Minibinder swaps against a winged helix domain from Bacteroidota

A lysine on a loop between two strands was the most distinctive residue of this site, with binder side chains gathered around it. It belonged to the target, a winged helix DNA-binding domain-containing protein from Bacteroidota. The binder was a helical miniprotein of 90 residues. Every structure and binding outcome here came from computation, and none was measured.

Target sequence: MFKELNPLLHSELRLAIMSILVSVEEAEFSYLKQQTGATAGNLSVQIDKLNKAEYVEVIKTFKGKMPCTICKITPKGLEAFEEYVDALKSYITLPRV

Starting binder: MSIEEFYDEQFREIKEKKLSPEEASELADAAMAKVEEALRKKADRVNKAEATGDPNLPKLRKELEEFKKAYTKDTSRFEKAVIEYVEENQ

Predicted complex (target, then binder):
Amino acid sequence: MFKELNPLLHSELRLAIMSILVSVEEAEFSYLKQQTGATAGNLSVQIDKLNKAEYVEVIKTFKGKMPCTICKITPKGLEAFEEYVDALKSYITLPRV
Amino acid sequence: MSIEEFYDEQFREIKEKKLSPEEASELADAAMAKVEEALRKKADRVNKAEATGDPNLPKLRKELEEFKKAYTKDTSRFEKAVIEYVEENQ
Repeated sequence: MFKELNPLLHSELRLAIMSILVSVEEAEFSYLKQQTGATAGNLSVQIDKLNKAEYVEVIKTFKGKMPCTICKITPKGLEAFEEYVDALKSYITLPRV
Repeated sequence: MSIEEFYDEQFREIKEKKLSPEEASELADAAMAKVEEALRKKADRVNKAEATGDPNLPKLRKELEEFKKAYTKDTSRFEKAVIEYVEENQ
């Protein structure tokens, strides 16, 4: 039976953001931009969507005299990502030879 | 030109030219990068003054702190406006 894929995570960019944050637990916005290749504006929009869902925590601070935005995976975000990966398995059937 | 006036001009261009979400995001990225570069230049002047014992240090620190306050306020407003524009035009 095909399981429902979380629409918020069923997006190339949002899935990439989540995948990175699950791996490193937290990252600077600049790192996420570099790794995804997204524009800052689009990345901001997608992170805002993930933050509103409580999957990602956003901390705006200063690193010395310069601004720094830190994104962190939340426990809820980690659980949602694991559920998404598990649901995706229902769509993956390879023929045996 | 103040940070606010610069961002208002940038957002006006987005709206007047009816930029696509991708084009608006690219323009916003460039705009925020320019403002951040201005902040970096002010921070560098303070760092140099600290290293050399410059008697202007208190004035330079005050100017940096005032610029950081305006930066925080005006960049947040601009970013929110661009996010709303992109979401409305997807």

That lysine, Lys65, was met by the binder's Ala43, Val46, Asn47 and Glu50 from the second helix and Leu64 from the third. Beside it, the target's Phe62, Met66 and Pro67 offered nonpolar surface. The binder's third helix continued along a target helix bearing Ser44, Val45, Asp48, Lys49 and Lys52, while its second helix reached the target's Ala40 and Gly41. Each variant was made from the best design so far and compared with it, and all swaps were in the binder.

The R40I/L64Q substitutions sharply reduced predicted affinity for the target. Arg40 had lain against the target's Met66 and Leu64 against its Lys65, and without them no reliable complex emerged. One swap shortened a long side chain and the other made a nonpolar contact polar, so either could have been responsible.

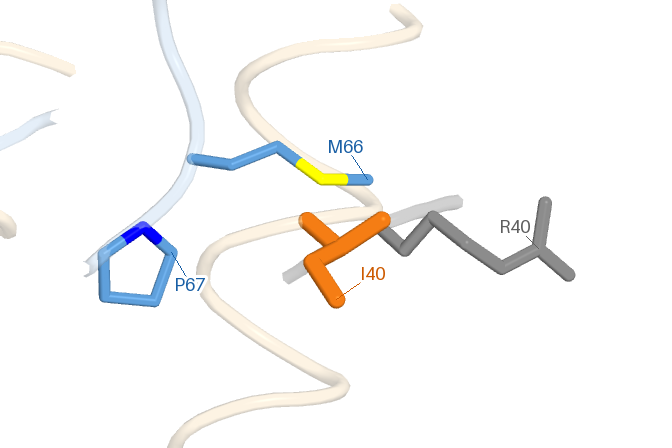
R40I beside the target's Met66 and Pro67, with the old side chain gray, the new one orange and target residues blue. Each close-up shows one of several predicted models, with close polar atoms joined by dashes; the text follows the consensus of the predictions, so the two can differ.

With K80Q, predicted binding came out about equal to that of the starting design. Neither lysine nor glutamine at this third-helix position kept a steady contact with the target, which probably made the charge dispensable. Elsewhere, the binder's Asp29 gained a hydrogen bond to the backbone of the target's Ala40, to no evident benefit. The swap was not kept.

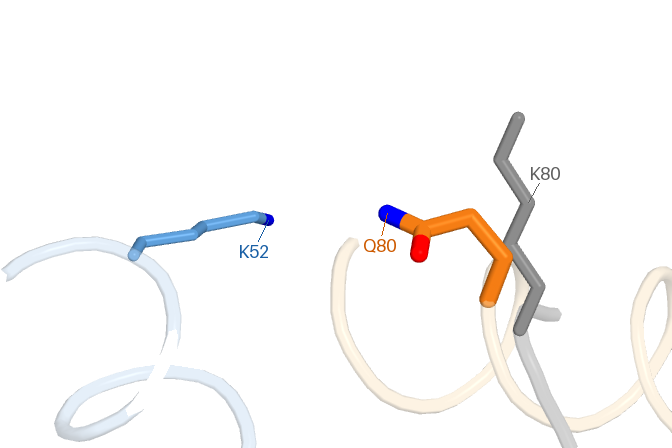
K80Q, shown with the target's Lys52.

Variant R40V, modelled against the target, showed a large loss in affinity. The binder no longer settled into a definite position, so replacing Arg40 was damaging even with Leu64 intact. Arginine has a long hydrocarbon stem that can lie along a methionine, and short, branched valine probably could not reach the target's Met66 in the same way.

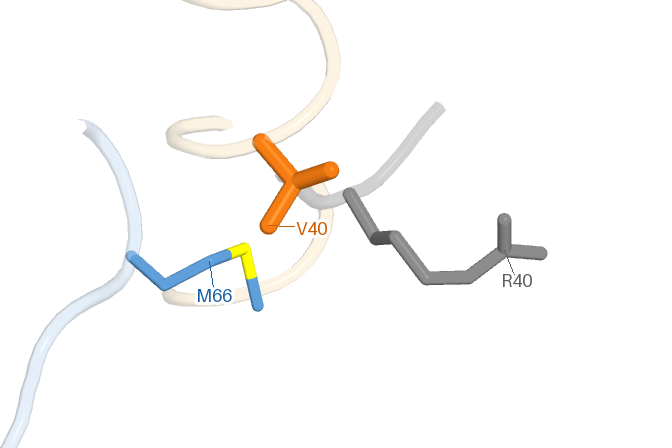
R40V next to the target's Met66.

Bearing E50W/E87Q, the binder was predicted to bind the target much less strongly. Glu50 had formed a salt bridge with the target's Lys65, whereas Glu87 had sat near the like-charged Asp48. Glutamine should have eased that repulsion, making the trade of a salt bridge for bulky tryptophan the likelier cause. The swaps were not separated, however, and the modelled complex was too uncertain to inspect.

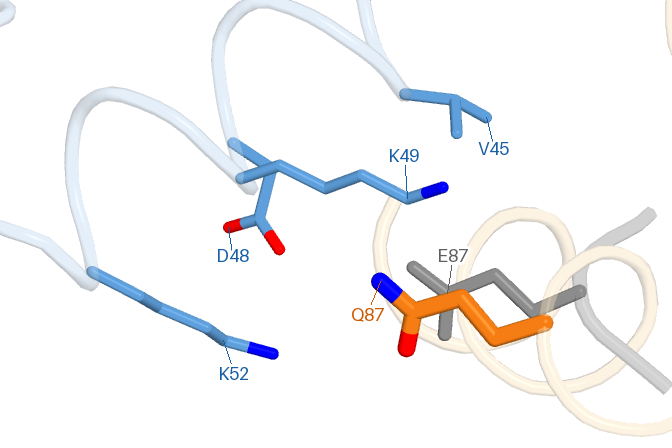
E87Q among the target's Val45, Asp48, Lys49 and Lys52.

Carrying Y71I, the binder was expected to bind far worse than the starting design. Tyr71 had rested on the target's Pro67, and with isoleucine there was no dependable binding arrangement. Aromatic faces pair well with proline rings, so hydrophobic character alone was apparently not enough.

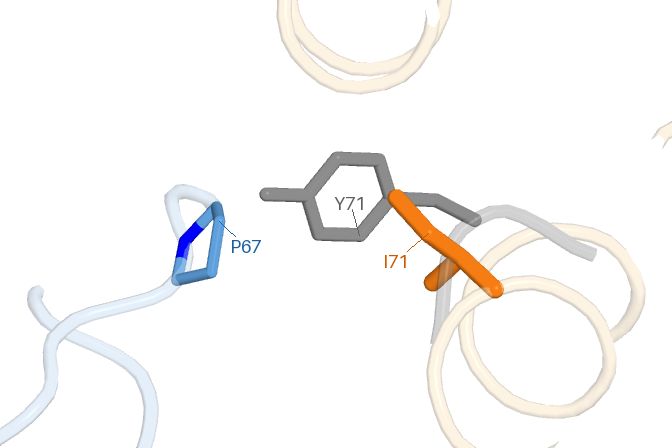
Y71I beside the target's Pro67.

The E84D substitution enhanced predicted affinity for the target. It kept the negative charge and shortened a third-helix side chain by one carbon. Neither residue touched the target consistently, so the contacts did not explain the gain. Asp84 was carried forward in the new best design.

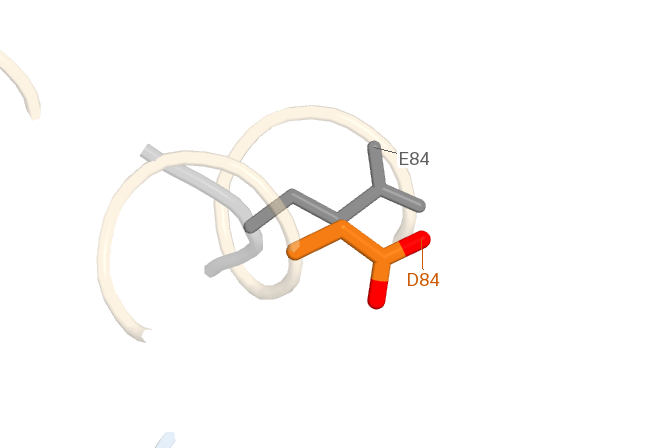
E84D, with no target residue near enough to be drawn.

With Y71H, computed binding came out far weaker than for the best design so far. Histidine preserved a ring where tyrosine had met the target's Pro67, yet the binder's placement again became uncertain. Taken with the isoleucine result, this suggested that the proline needed a broad aromatic face, which the smaller, more polar imidazole could not supply.

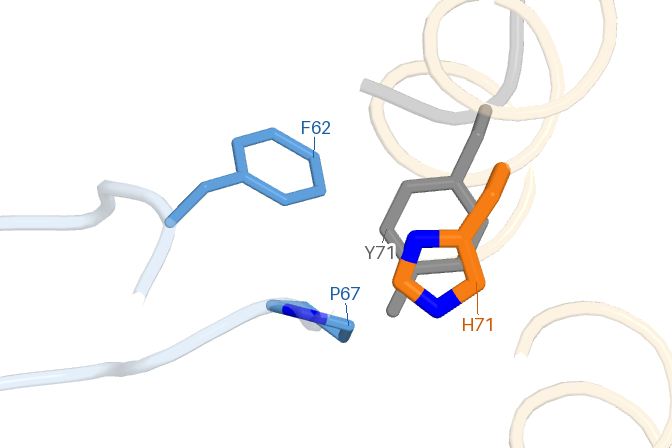
Y71H near the target's Phe62 and Pro67.

Variant R40H suffered a large loss in predicted affinity. No trustworthy complex formed once the contact between Arg40 and the target's Met66 was disturbed. Isoleucine, valine and histidine all lack arginine's reach, flexibility and dependable positive charge, and the variants could not distinguish which of these mattered most.

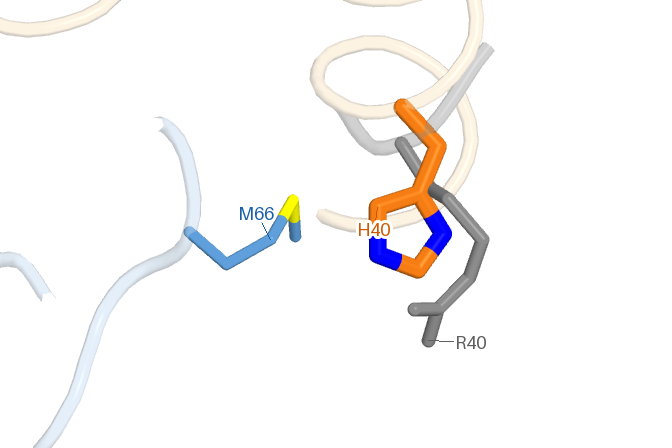
R40H next to the target's Met66.

Bearing L64F, the binder bound the target more strongly in the prediction. Phenylalanine lay against the target's Lys65 as leucine had, plausibly giving the lysine's hydrocarbon stem a wider surface. Farther away, the binder's Gln90 gained a hydrogen bond to the target's Lys49, while packing was lost between binder Glu36 and target Met66 and between binder Asn47 and Lys65. Phe64 joined Asp84 in the best design so far.

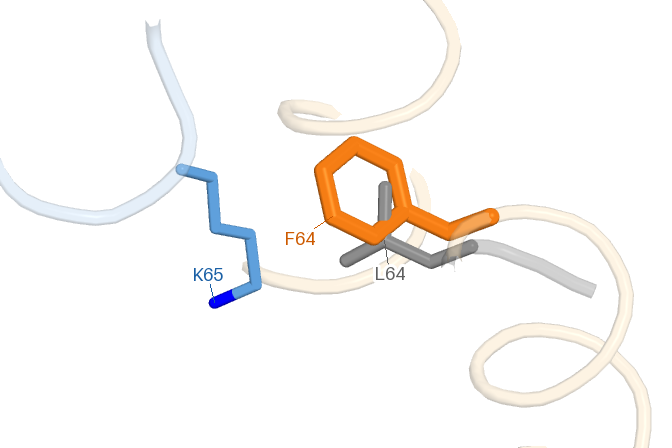
L64F against the target's Lys65.

Carrying I83R, the binder was predicted to bind far worse than the best design so far. Ile83 had covered the target's Ser44, Val45 and Asp48. Arginine made a salt bridge with Asp48 and still pressed against it, but left the other two. The hydrogen bonds from binder Glu79 to Ser44 and from binder Gln90 to the target's Lys49 also disappeared. An exposed ion pair seemed a poor exchange for close nonpolar packing.

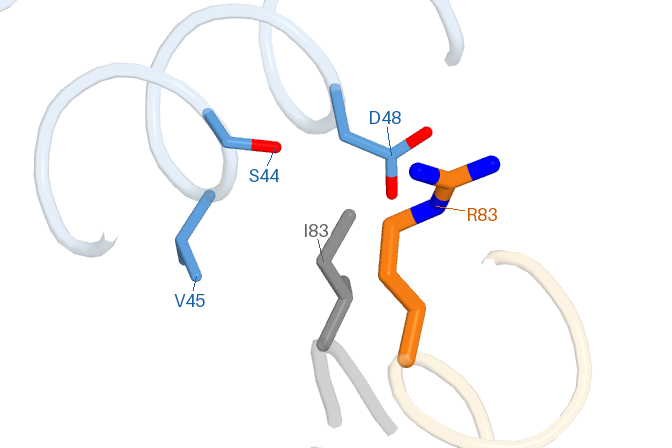
I83R with the target's Ser44, Val45 and Asp48.

The E87F substitution reduced predicted affinity for the target. In the best design so far, Glu87 lay near the target's Asp48 but also formed a salt bridge with its Lys52. Phenylalanine gave up both the repulsion and the attraction and leaned on the target's Lys49, while binder Glu36 regained contact with Met66. The ring apparently fitted too poorly to repay the lost salt bridge.

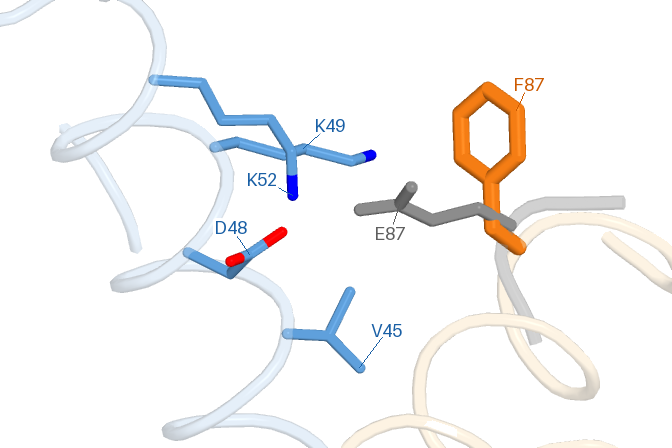
E87F among the target's Val45, Asp48, Lys49 and Lys52.

With E79Y, modelled binding came out far weaker than for the best design so far. Glu79 had tied together a helix and a strand of the target, through a hydrogen bond to Ser44 and a salt bridge with Lys60. Tyrosine is bulkier and uncharged, so it was unlikely to serve both partners, and the prediction found no convincing way to dock the binder.

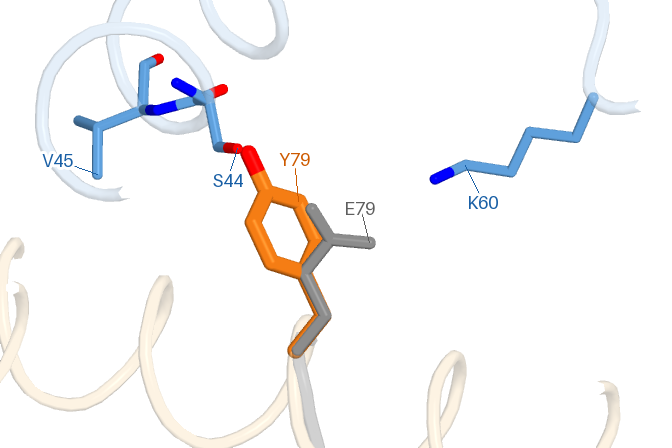
E79Y laid onto the earlier design's pose, with the target's Ser44, Val45 and Lys60.

Variant A43L showed a steep drop in computed affinity. The methyl group of Ala43 had sat directly against the target's Lys65, and with leucine the complex was no longer well defined. The larger side chain may have taken up space that the target's loop needed.

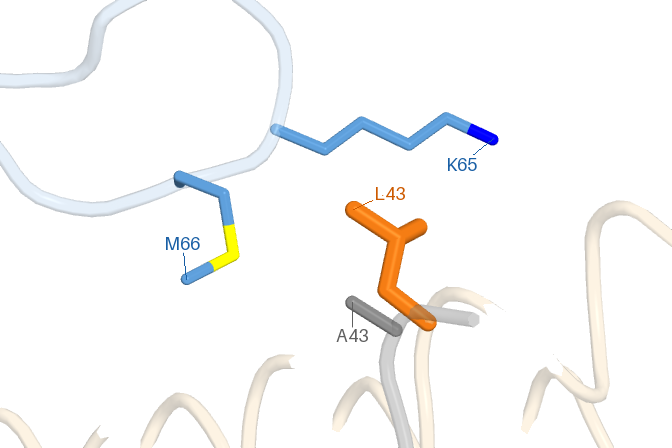
A43L beside the target's Lys65 and Met66.

Bearing L39Y, the binder was expected to bind the target less strongly. Tyrosine kept leucine's contacts with the target's Met66 and Pro67, and also touched Lys65 and hydrogen bonded to its backbone. However, the binder's Glu36 lost its contact with Pro67. The extra bulk may have disturbed a snug fit, and the added interactions did not make a better design.

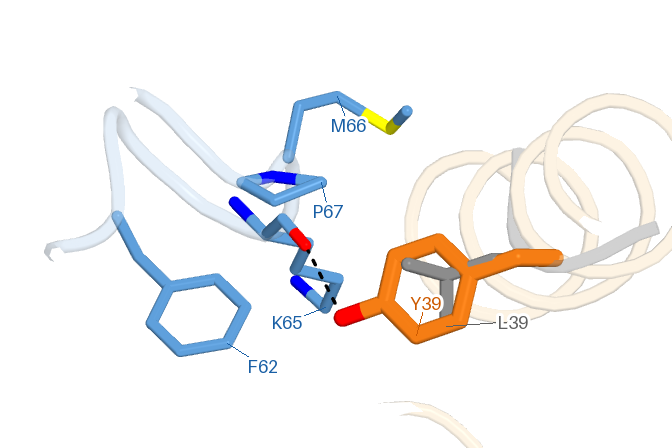
L39Y with the target's Phe62, Lys65, Met66 and Pro67.

Carrying V46G/E79S, the binder fell far below the best design so far in predicted binding, and its position on the target was unresolved. Glycine removed the side chain that had flanked the target's Lys65, and it also tends to destabilize helices. Serine lacked the length and charge with which Glu79 had engaged the target's Ser44 and Lys60. Either swap could have accounted for the loss.

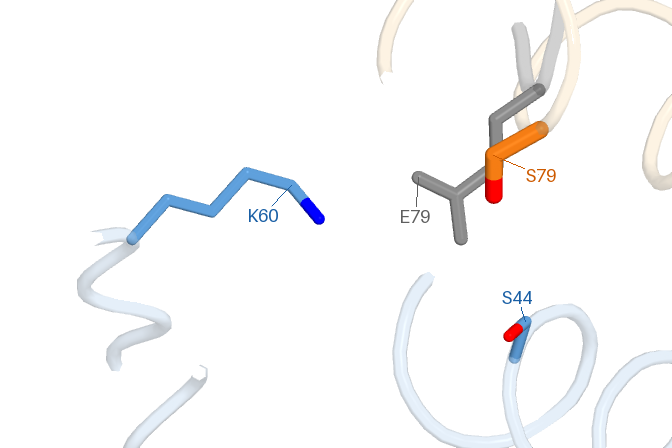
E79S near the target's Ser44 and Lys60.

The A43M substitution greatly reduced predicted affinity for the target. Methionine is more pliable than leucine, but it too yielded no credible complex when it replaced the alanine touching the target's Lys65. Together, the two variants pointed to a size limit at this position.

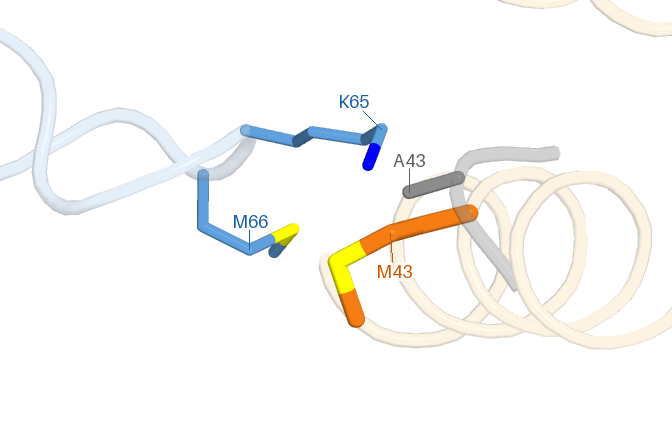
A43M beside the target's Lys65 and Met66.

With S25N/E87I, predicted binding came out far stronger than for the best design so far. Asn25 sat on the target's Gly41, as serine had. Ile87 gave up glutamate's repulsion with the target's Asp48 and its salt bridge with Lys52, and nestled against Val45 and Lys49. The binder's Asp84 now paired with Lys52 instead. Nonpolar packing with the salt bridge handed to a neighbor was a plausible explanation, although neither swap was tried alone. Both were carried forward.

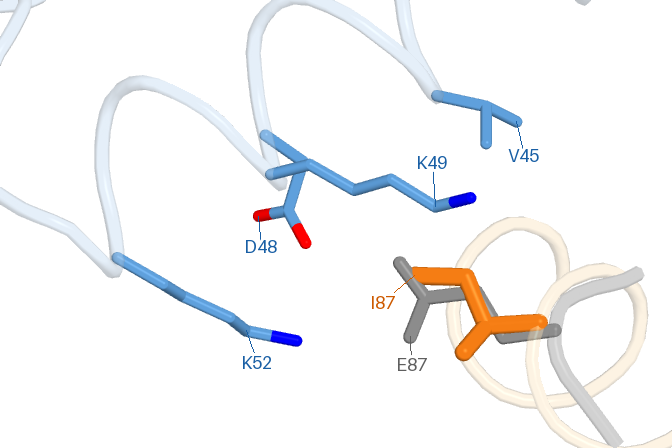
E87I among the target's Val45, Asp48, Lys49 and Lys52.

Variant I87F brought a large loss in modelled affinity. Where isoleucine had touched the target's Val45 and Lys49, phenylalanine held no lasting contact, and the salt bridge from binder Asp84 to the target's Lys52 vanished. Phenylalanine had now fared worse than both glutamate and isoleucine here, suggesting that a rigid ring was the wrong shape for this patch.

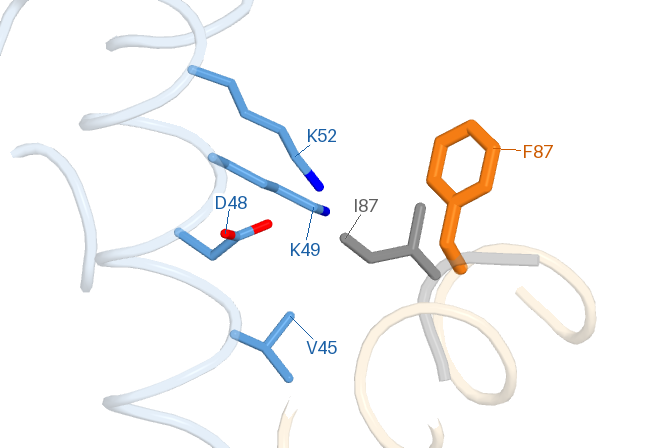
I87F with the target's Val45, Asp48, Lys49 and Lys52.

Bearing V46K, the binder was predicted to bind the target far less strongly. Val46 had provided a small nonpolar surface for the target's Lys65, and the variant could not be placed with any certainty. A longer, positively charged side chain probably crowded and repelled that lysine.

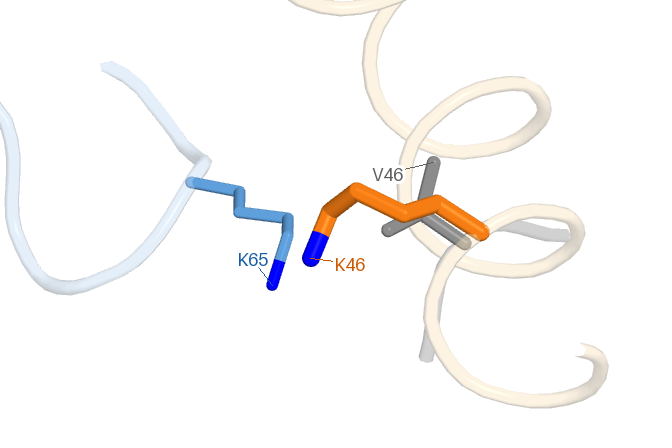
V46K laid onto the earlier design's pose, beside the target's Lys65.

The best design overall carried S25N/L64F/E84D/E87I. It was predicted to bind far better than the starting design, and its interface was modelled with confidence.

Final binder: MSIEEFYDEQFREIKEKKLSPEEANELADAAMAKVEEALRKKADRVNKAEATGDPNLPKLRKEFEEFKKAYTKDTSRFEKAVIDYVIENQ

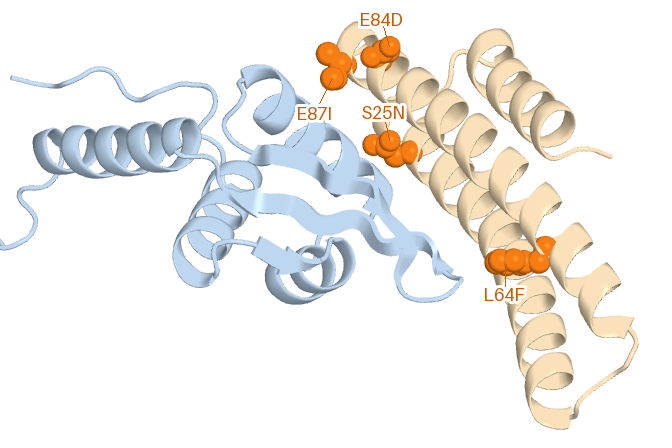
The whole final complex, with the target pale blue, the binder pale orange and side chains that differ from the start as orange spheres.

The predictions favored a close-fitting enclosure for the target's Lys65. On the binder, that meant small Ala43, compact nonpolar Val46 and aromatic Phe64, with Asn47 and Glu50 as polar partners, although Asn47 was never varied and Glu50 only within a pair. Around the target's Met66 and Pro67, they favored aliphatic Leu39, long Arg40 and the broad ring of Tyr71. Along the target's helix, they favored an acid at binder position 79 to link Ser44 and Lys60, branched nonpolar side chains at 83 and 87, and Asp84 within reach of Lys52. Asn25 belonged to the best design, but its own contribution remained unknown.

The predictions disfavored bulk at binder position 43, positive charge at 46 or 83, shorter side chains at 40, smaller ones at 71 and removal of the acid at 79. Tyrosine at 39 and phenylalanine at 87 were also best avoided. In these models, a new salt bridge or hydrogen bond was not worth disturbing packing that already fitted.